The target is a bacterial calcium/calmodulin-dependent protein kinase II association-domain protein.

Target sequence: MKYDQEISALFDAWNEAIQSGDPDRVTALYAFNGILLPTVSNQVRHNHAEIRDYFVHFLAKKPKGTINESNIRVYNDIAINSGVYTFDFSPPDGEPFSVTGRFTYVYQWFGDHWLIIEHHSSMMPEK

Starting minibinder sequence: MSAEEKRLLRQLRRLGDFAARKAKAGEELTPAEQREFMRAYRRIIRYWAENSGAYAALFSRKNR

Backbone model:
């Protein structure tokens, strides 16, 4: 489906940004009032400074994401991608490890570009 | 990182900090401030799109 390719590619940009090692690159993909609910932090992030702070720590572990499942729905200027992704971490000071999580990205079209307005990520609750 | 990319990212960070201060004060961005923010987003995302096909997707929305 054509929307699947377009919205799926937004994850690829985000994934490239986190692999760059630069938290400013990934933060720039969020709306200035975007909301991030990260997997491994109790604090909801409400603005760029708070989102950047999360990614400073997240990127230190050198993450790379892979989509395991993706469900894309588009409603006018809003696109939603929900599913499961796995992050492979290669921390410089530790052993490699992986974390699988459930996600929702909500994107908004701002006339000529997409930004993330909501991103929720949670751990898999079952063993 | 190029000097141009660094400049664009610094500008976006300053605007993000400003937006956070406005929100903490219970204030909304003016239409002029919103336009300045959208210009800053367009500049940095377009800069990356010229250097990576992945970022070009951020500008893609076409009915086919």
């Amino acid at each position: 489906m054509k929307y699947d390719q377009e919205i799926s590619a937004l994850f690829d940009a985000w994934n490239e940004a986190i692999q760059s090692g630069d938290p400013d690159r990934v933060t720039a993909l969020y709306a200035f009032n975007g909301i991030l609910l990260p997997t491994v932090s109790n604090q909801v992030r409400h603005n760029h400074a708070e989102i950047r702070d999360y990614f400073v720590h997240f990127l230190a572990k050198k993450p790379k994401g892979t989509i395991n499942e993706s469900n894309i729905r588009v409603y006018n200027d809003i696109a939603i991608n929900s599913g499961v992704y796995t992050f492979d971490f290669s921390p410089p000071d530790g052993e490699p490890f992986s974390v699988t999580g459930r996600f929702t990205y909500v994107y908004q079209w701002f006339g000529d570009h997409w930004l993330i307005i909501e991103h929720h990520s949670s751990m898999m609750p079952e063993k | 990182m190029s000097a141009e990319e660094k400049r664009l990212l610094r500008q976006l960070r300053r605007l993000g900090d400003f937006a956070a201060r406005k929100a903490k004060a219970g204030e909304e961005l003016t239409p002029a401030e919103q336009r300045e923010f959208m210009r800053a987003y367009r500049r940095i995302i377009r800069y990356w799109a010229e250097n990576s096909g992945a970022y070009a997707a951020l500008f893609s929305r076409k009915n086919r």

All structures here, and all verdicts on whether binding rises, falls or holds, are computed rather than measured.

The first round makes two swaps in the binder, Y41→W in helix 2 and F59→W in helix 3, and predicted binding is essentially unchanged. Y41 hydrogen-bonds to target H48 and the backbone of target Y30 and F32. W41 fills the same site but bonds to the backbone of target A28, while position 59 shifts from target H113 to D112. The starting design stays.

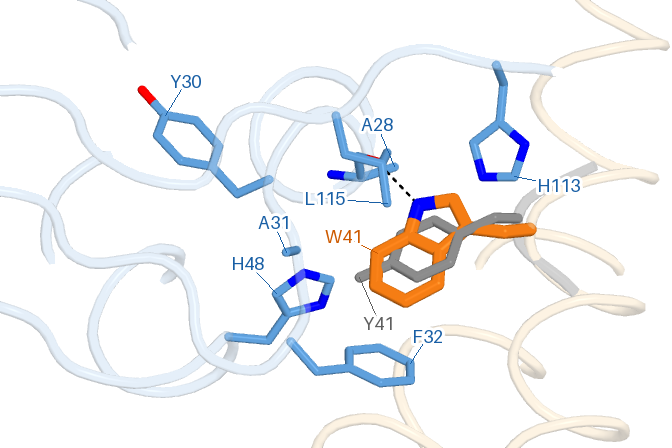
Binder Y41→W beside target A28, Y30, F32 and H48, with the old side chain gray, the new one orange and target residues blue. The close-ups each come from a single predicted structure, whose polar contacts are dashed; the text follows the consensus of the predictions, so the two can differ.

Next come R13→Q in helix 1 and N63→F in the binder's tail, which score about level with the start. A salt bridge to target D24 becomes a hydrogen bond, and a like-charge approach to target R52 disappears. F63 settles against target Y3, I7, V74 and W114, but the pair shows no net benefit and is not kept.

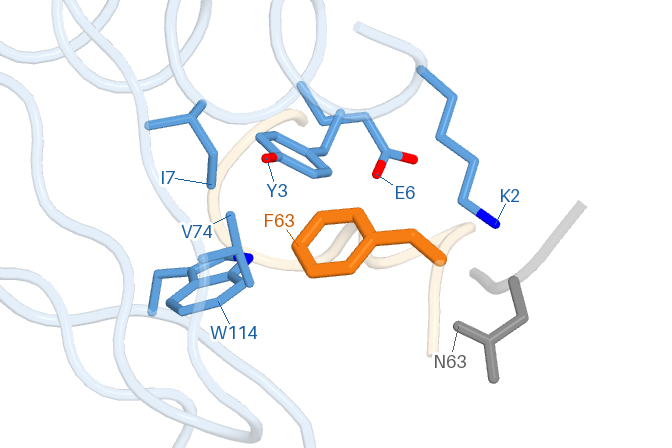
Binder N63→F with target Y3, E6, I7, V74 and W114.

Pairing E5→Y in helix 1 with R61→K in the tail gives a predicted loss. Tyrosine cannot reproduce the salt bridge from E5 to target R25. K61 preserves the bridge to target D77, though arginine's hydrogen bond to the backbone of target N76 goes. The missing charge at position 5 is a plausible cause.

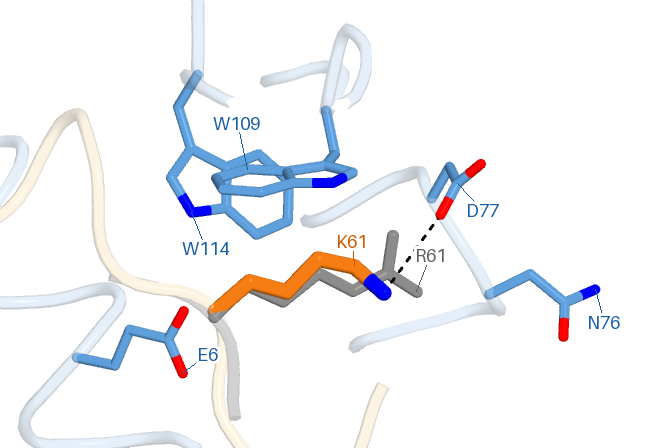
Binder R61→K near target E6, N76, D77, W109 and W114.

With L9→Y and R13→H, both in helix 1, the binder is predicted to bind more weakly. Y9 adds a hydrogen bond to target D22, but H13 offers target D24 a hydrogen bond in place of a salt bridge. Binder L12 also leaves target A28 and H48, suggesting that the helix sits less snugly.

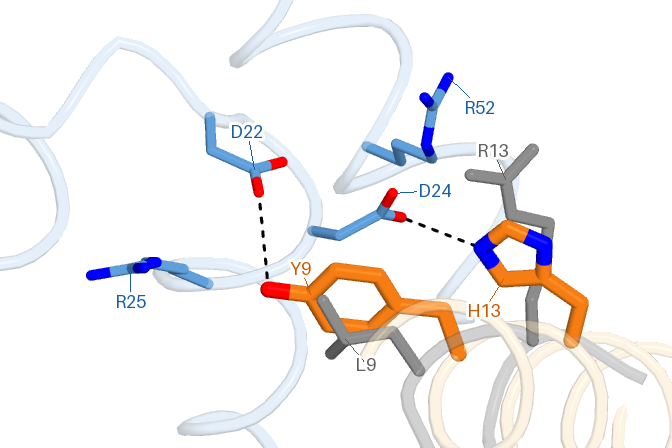
Binder L9→Y and R13→H with target D22, D24, R25 and R52.

The helix 1 swaps E5→I and A20→T are computed to be unfavorable. Threonine rests on target N47 just as alanine does, whereas isoleucine gives up the salt bridge to target R25 and finds no lasting partner. A new hydrogen bond from binder Y55 to that arginine apparently does not compensate.

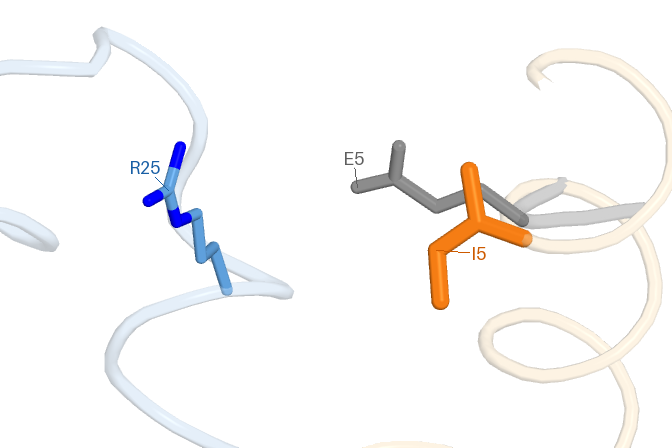
Binder E5→I and target R25.

At the same positions, E5→Q and A20→I are inferior by the score. Glutamine has glutamate's shape without its charge and hardly reaches target R25, which suggests that the charge matters. However, binder A19 also loses target F32 while I20 stays on target N47, so the cost may be shared.

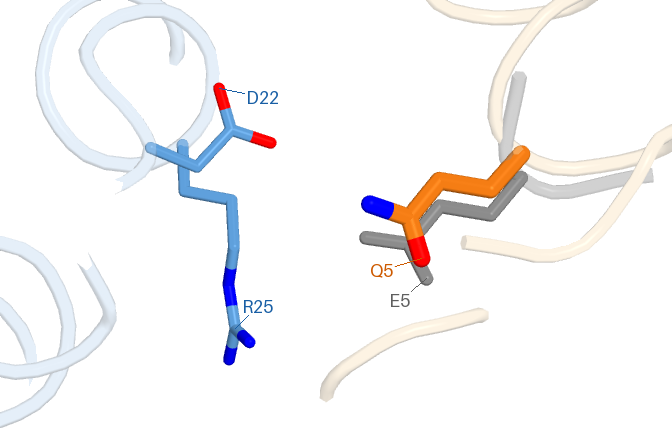
Binder E5→Q near target D22 and R25.

The following round combines F37→Q in helix 2 with R61→F, for a predicted gain. Q37 still lies against target F32. F61 surrenders arginine's bonds to target N76 and D77 and only grazes target W109, while binder M1, I45 and F59 pick up target D22, H113 and D112, respectively. These contacts do not readily explain the gain. Both swaps enter the best design so far.

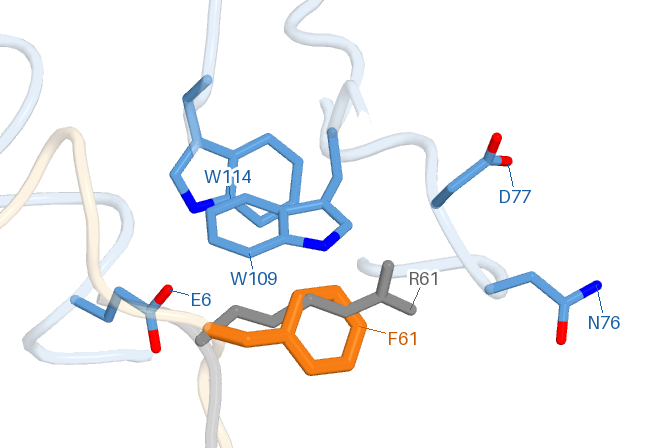
Binder R61→F with target N76, D77, W109 and W114.

On that new background, L58→Y in helix 3 and F61→I leave predicted binding about where it was. Y58 keeps the backbone-to-backbone hydrogen bond with target W114, adds one to the backbone of target L10 and touches target A13. I61 has no stable partner. Neither swap is retained.

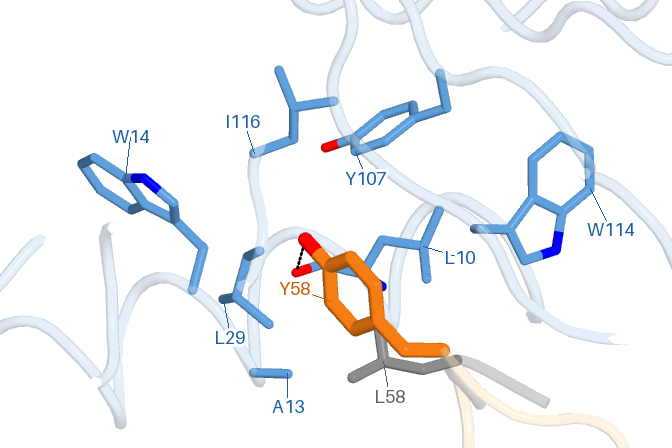
Binder L58→Y among target L10, A13, L29 and W114.

A predicted loss follows E5→D together with A54→Y in helix 3. Aspartate keeps the negative charge but is one carbon shorter, apparently too short to hold target R25. Y54 moves from target E16 to hydrogen-bond with that arginine, while binder A19 and Q37 both come away from target F32.

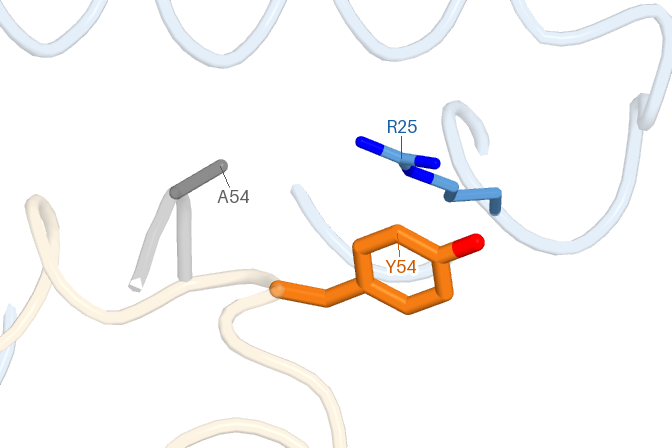
Binder A54→Y near target R25, with the old binder overlaid on the new pose.

Swapping Q37→M and W48→D in helix 2 produces a large predicted loss. M37 maintains contact with target F32. The broad ring of W48 covers target R25 and A28; aspartate replaces that packing with a salt bridge to R25, and binder S52 and Y55 lose target E16. A small charged group, costly to strip of water, probably suits this spot poorly.

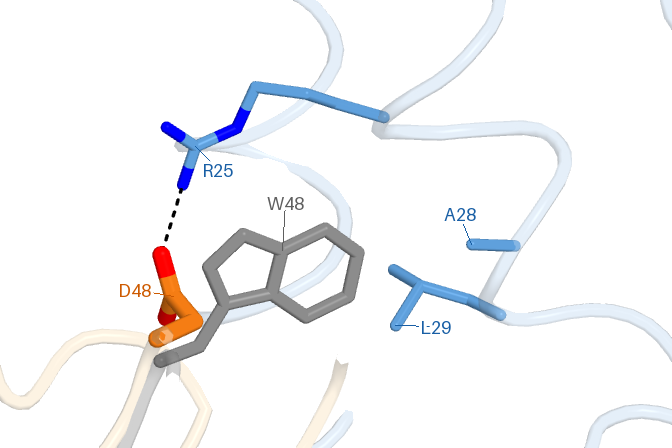
Binder W48→D beside target R25, A28 and L29.

A19→M in helix 1 and M38→L in helix 2 are computed to be unfavorable. Each keeps its partner, target F32 for position 19 and target F110 for position 38. Elsewhere binder L12 gains target H48 and binder S60 loses target E6, leaving no clear explanation in the contacts.

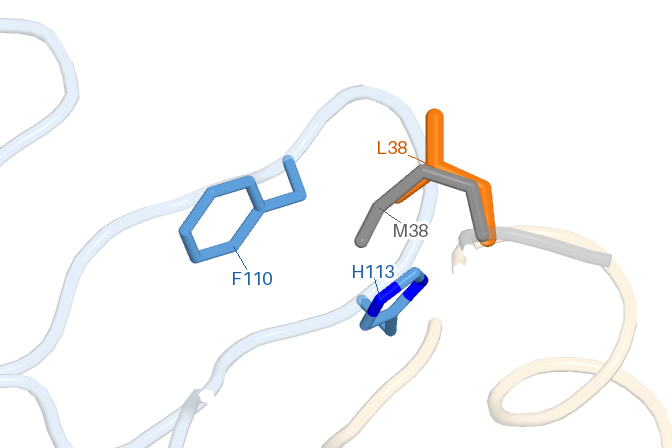
Binder M38→L with target F110 and H113.

The design carrying M38→F and Y41→W is predicted to bind more weakly. F38 scarcely meets target F110, where methionine rests. W41 remains in its site but makes none of tyrosine's hydrogen bonds to target Y30, F32 and H48. Two enlarged side chains one helical turn apart may be difficult to seat together.

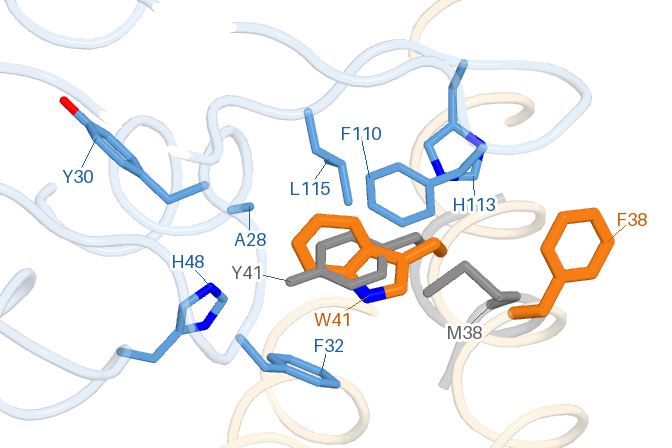
Binder Y41→W and M38→F with target Y30, F32, H48, F110 and H113.

G16→N in helix 1 and K62→P in the tail are neutral by the score. N16 makes fuller contact with target F32, but binder L12 and L15 lose theirs. Proline nestles against target Y3, E6 and I7, where lysine only brushes E6. The changes may offset one another, and the pair is dropped.

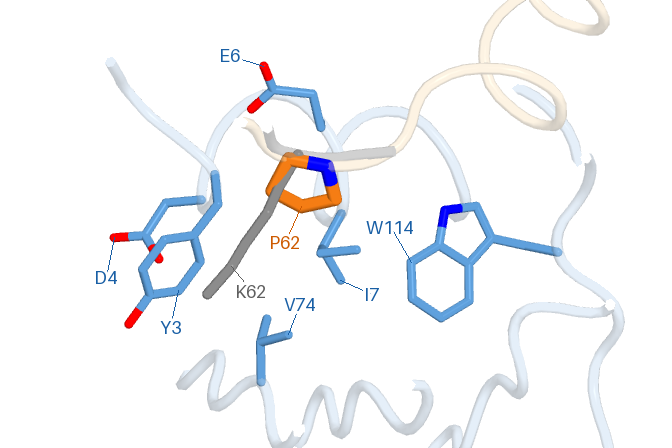
Binder K62→P near target Y3, E6 and I7.

The next swaps, Y41→H and F59→T, bring a large predicted gain. Histidine hydrogen-bonds to the backbone of target A28 and Y30 and lies against target A31, F32 and L115, while T59 largely withdraws from target D112. Binder L12, I45 and W48 gain target H48, L115 and L29, respectively. Smaller side chains may let the helices settle closer, though neither swap can be credited alone. Both join the best design so far.

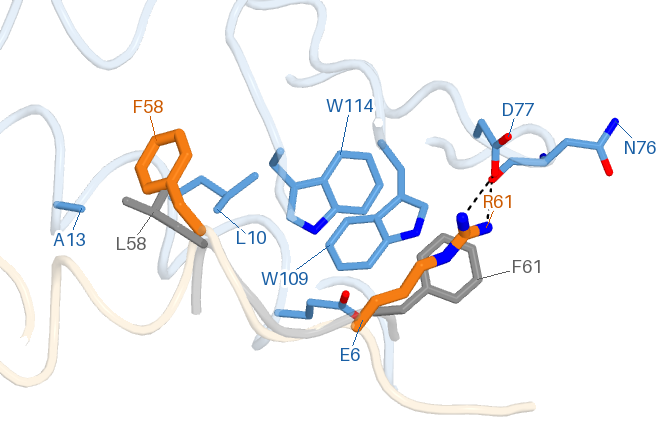
Binder L58→F and F61→R with target L10, A13, N76, D77 and W114.



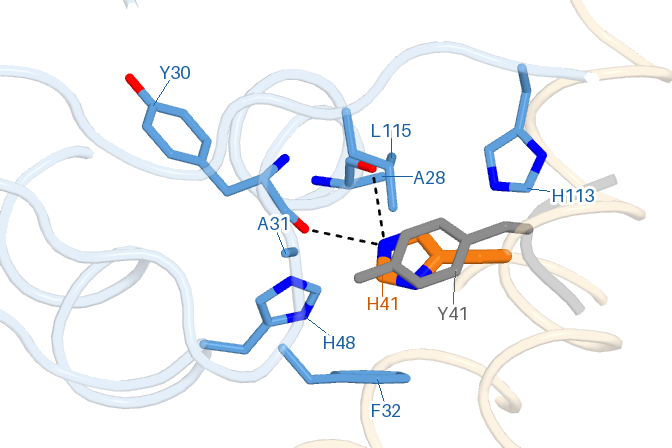
Binder Y41→H among target A28, Y30, A31, F32 and L115.

Y55→G in helix 3 and K62→E make little computed difference and are set aside. Glycine gives up the ring's packing on target A13 and E16, while binder S52 regains a hydrogen bond to E16. E62 makes backbone hydrogen bonds with target Y3 and E6 but brings its negative charge near the latter, so gains and costs may balance.

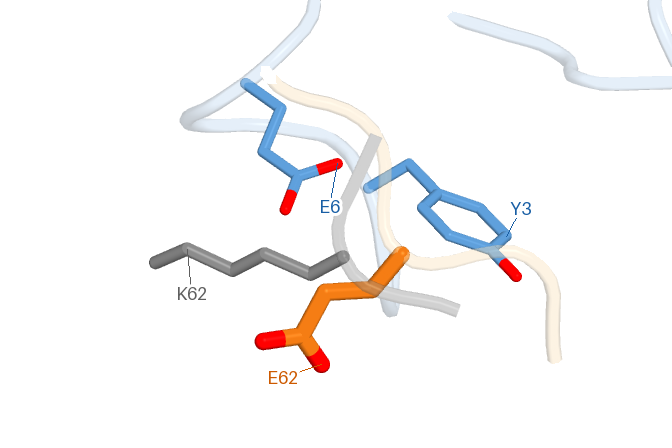
Binder K62→E beside target Y3 and E6.

With A23→E in helix 1 and W48→L, the binder is predicted to bind more tightly. Glutamate reaches target N47 for a hydrogen bond that alanine cannot make. L48 only skims target R25, but binder L9 now rests on that arginine and binder L15 returns to target F32. The large ring thus seems dispensable here. Both swaps are carried forward.

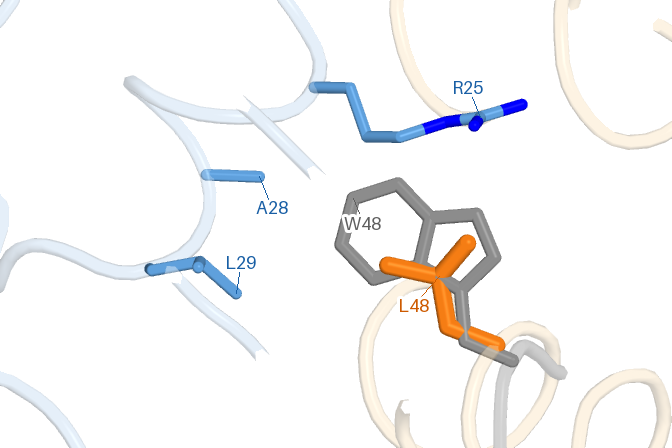
Binder W48→L with target R25, A28 and L29.

L9→M and L48→I are inferior by the score to that design. M9 keeps target D24 but loses target R25, and I48 has as little contact as leucine. The hydrogen bond from binder E23 to target N47 also disappears, so even conservative swaps may shift distant contacts.

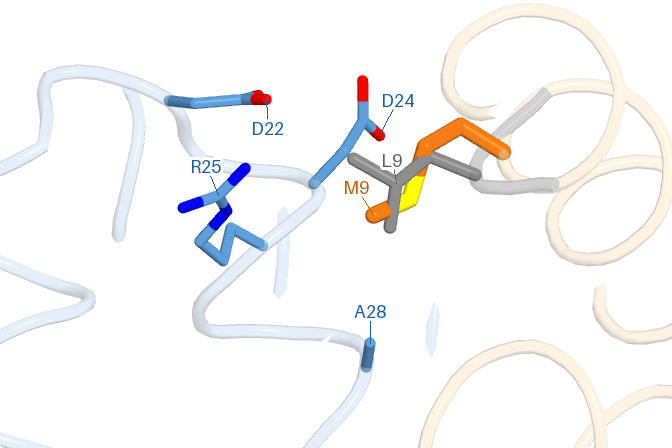
Binder L9→M near target D22, D24, R25 and A28.

Combining L9→W with S60→F in the tail results in a predicted loss. W9 spreads over target D24, R25 and A28, and F60 adds target E6 while keeping the backbone hydrogen bond with target W114. Binder M1, R13 and Y55 each lose a contact, suggesting that the added bulk displaces neighbors.

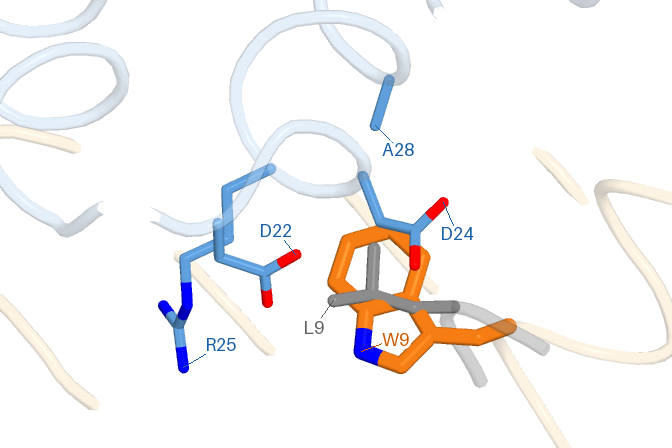
Binder L9→W with target D22, D24, R25 and A28.

The best design overall carries A23→E, F37→Q, Y41→H, W48→L, F59→T and R61→F. It is predicted to bind far more tightly than the start, with a confidently modelled interface.

Final sequence: MSAEEKRLLRQLRRLGDFAARKEKAGEELTPAEQREQMRAHRRIIRYLAENSGAYAALTSFKNR

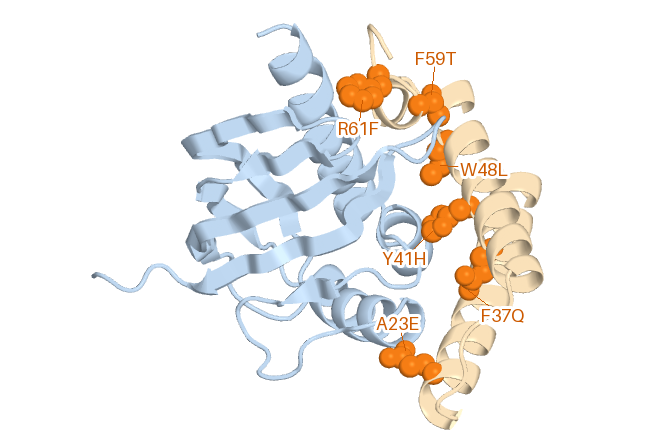
The final complex, with the target pale blue, the binder pale orange and side chains that differ from the start as orange spheres.

One other round belongs between G16→N with K62→P and Y41→H with F59→T: the swaps L58→F and F61→R, which give a predicted loss against the best design at that point. F58 adds packing on target A13 and W114, and R61 restores its bonds to target N76 and D77. Binder I45, F59 and S60 each lose a contact, which may outweigh those additions.

Because swaps come in pairs, preferences at single positions are inferences. At the center, the predictions favor histidine at binder position 41, bonding to the backbone of target A28 and Y30, together with a small threonine at 59. Binder L12, L15 and Q37 surround target F32, methionine at 38 meets target F110, and leucine at 58 pairs its backbone with target W114. Along helix 1, the predictions favor glutamate at 5 for target R25, leucine at 9 beside target D24, and glutamate at 23 for target N47, the last in company with leucine at 48. Glutamine at 37 with phenylalanine at 61 is also preferred.

The predictions argue against shortening or neutralizing binder E5, replacing L9 or M38, and placing aspartate at 48. Extra bulk or an extra salt bridge is no guarantee of a predicted gain, particularly when neighboring residues lose their hold on the target.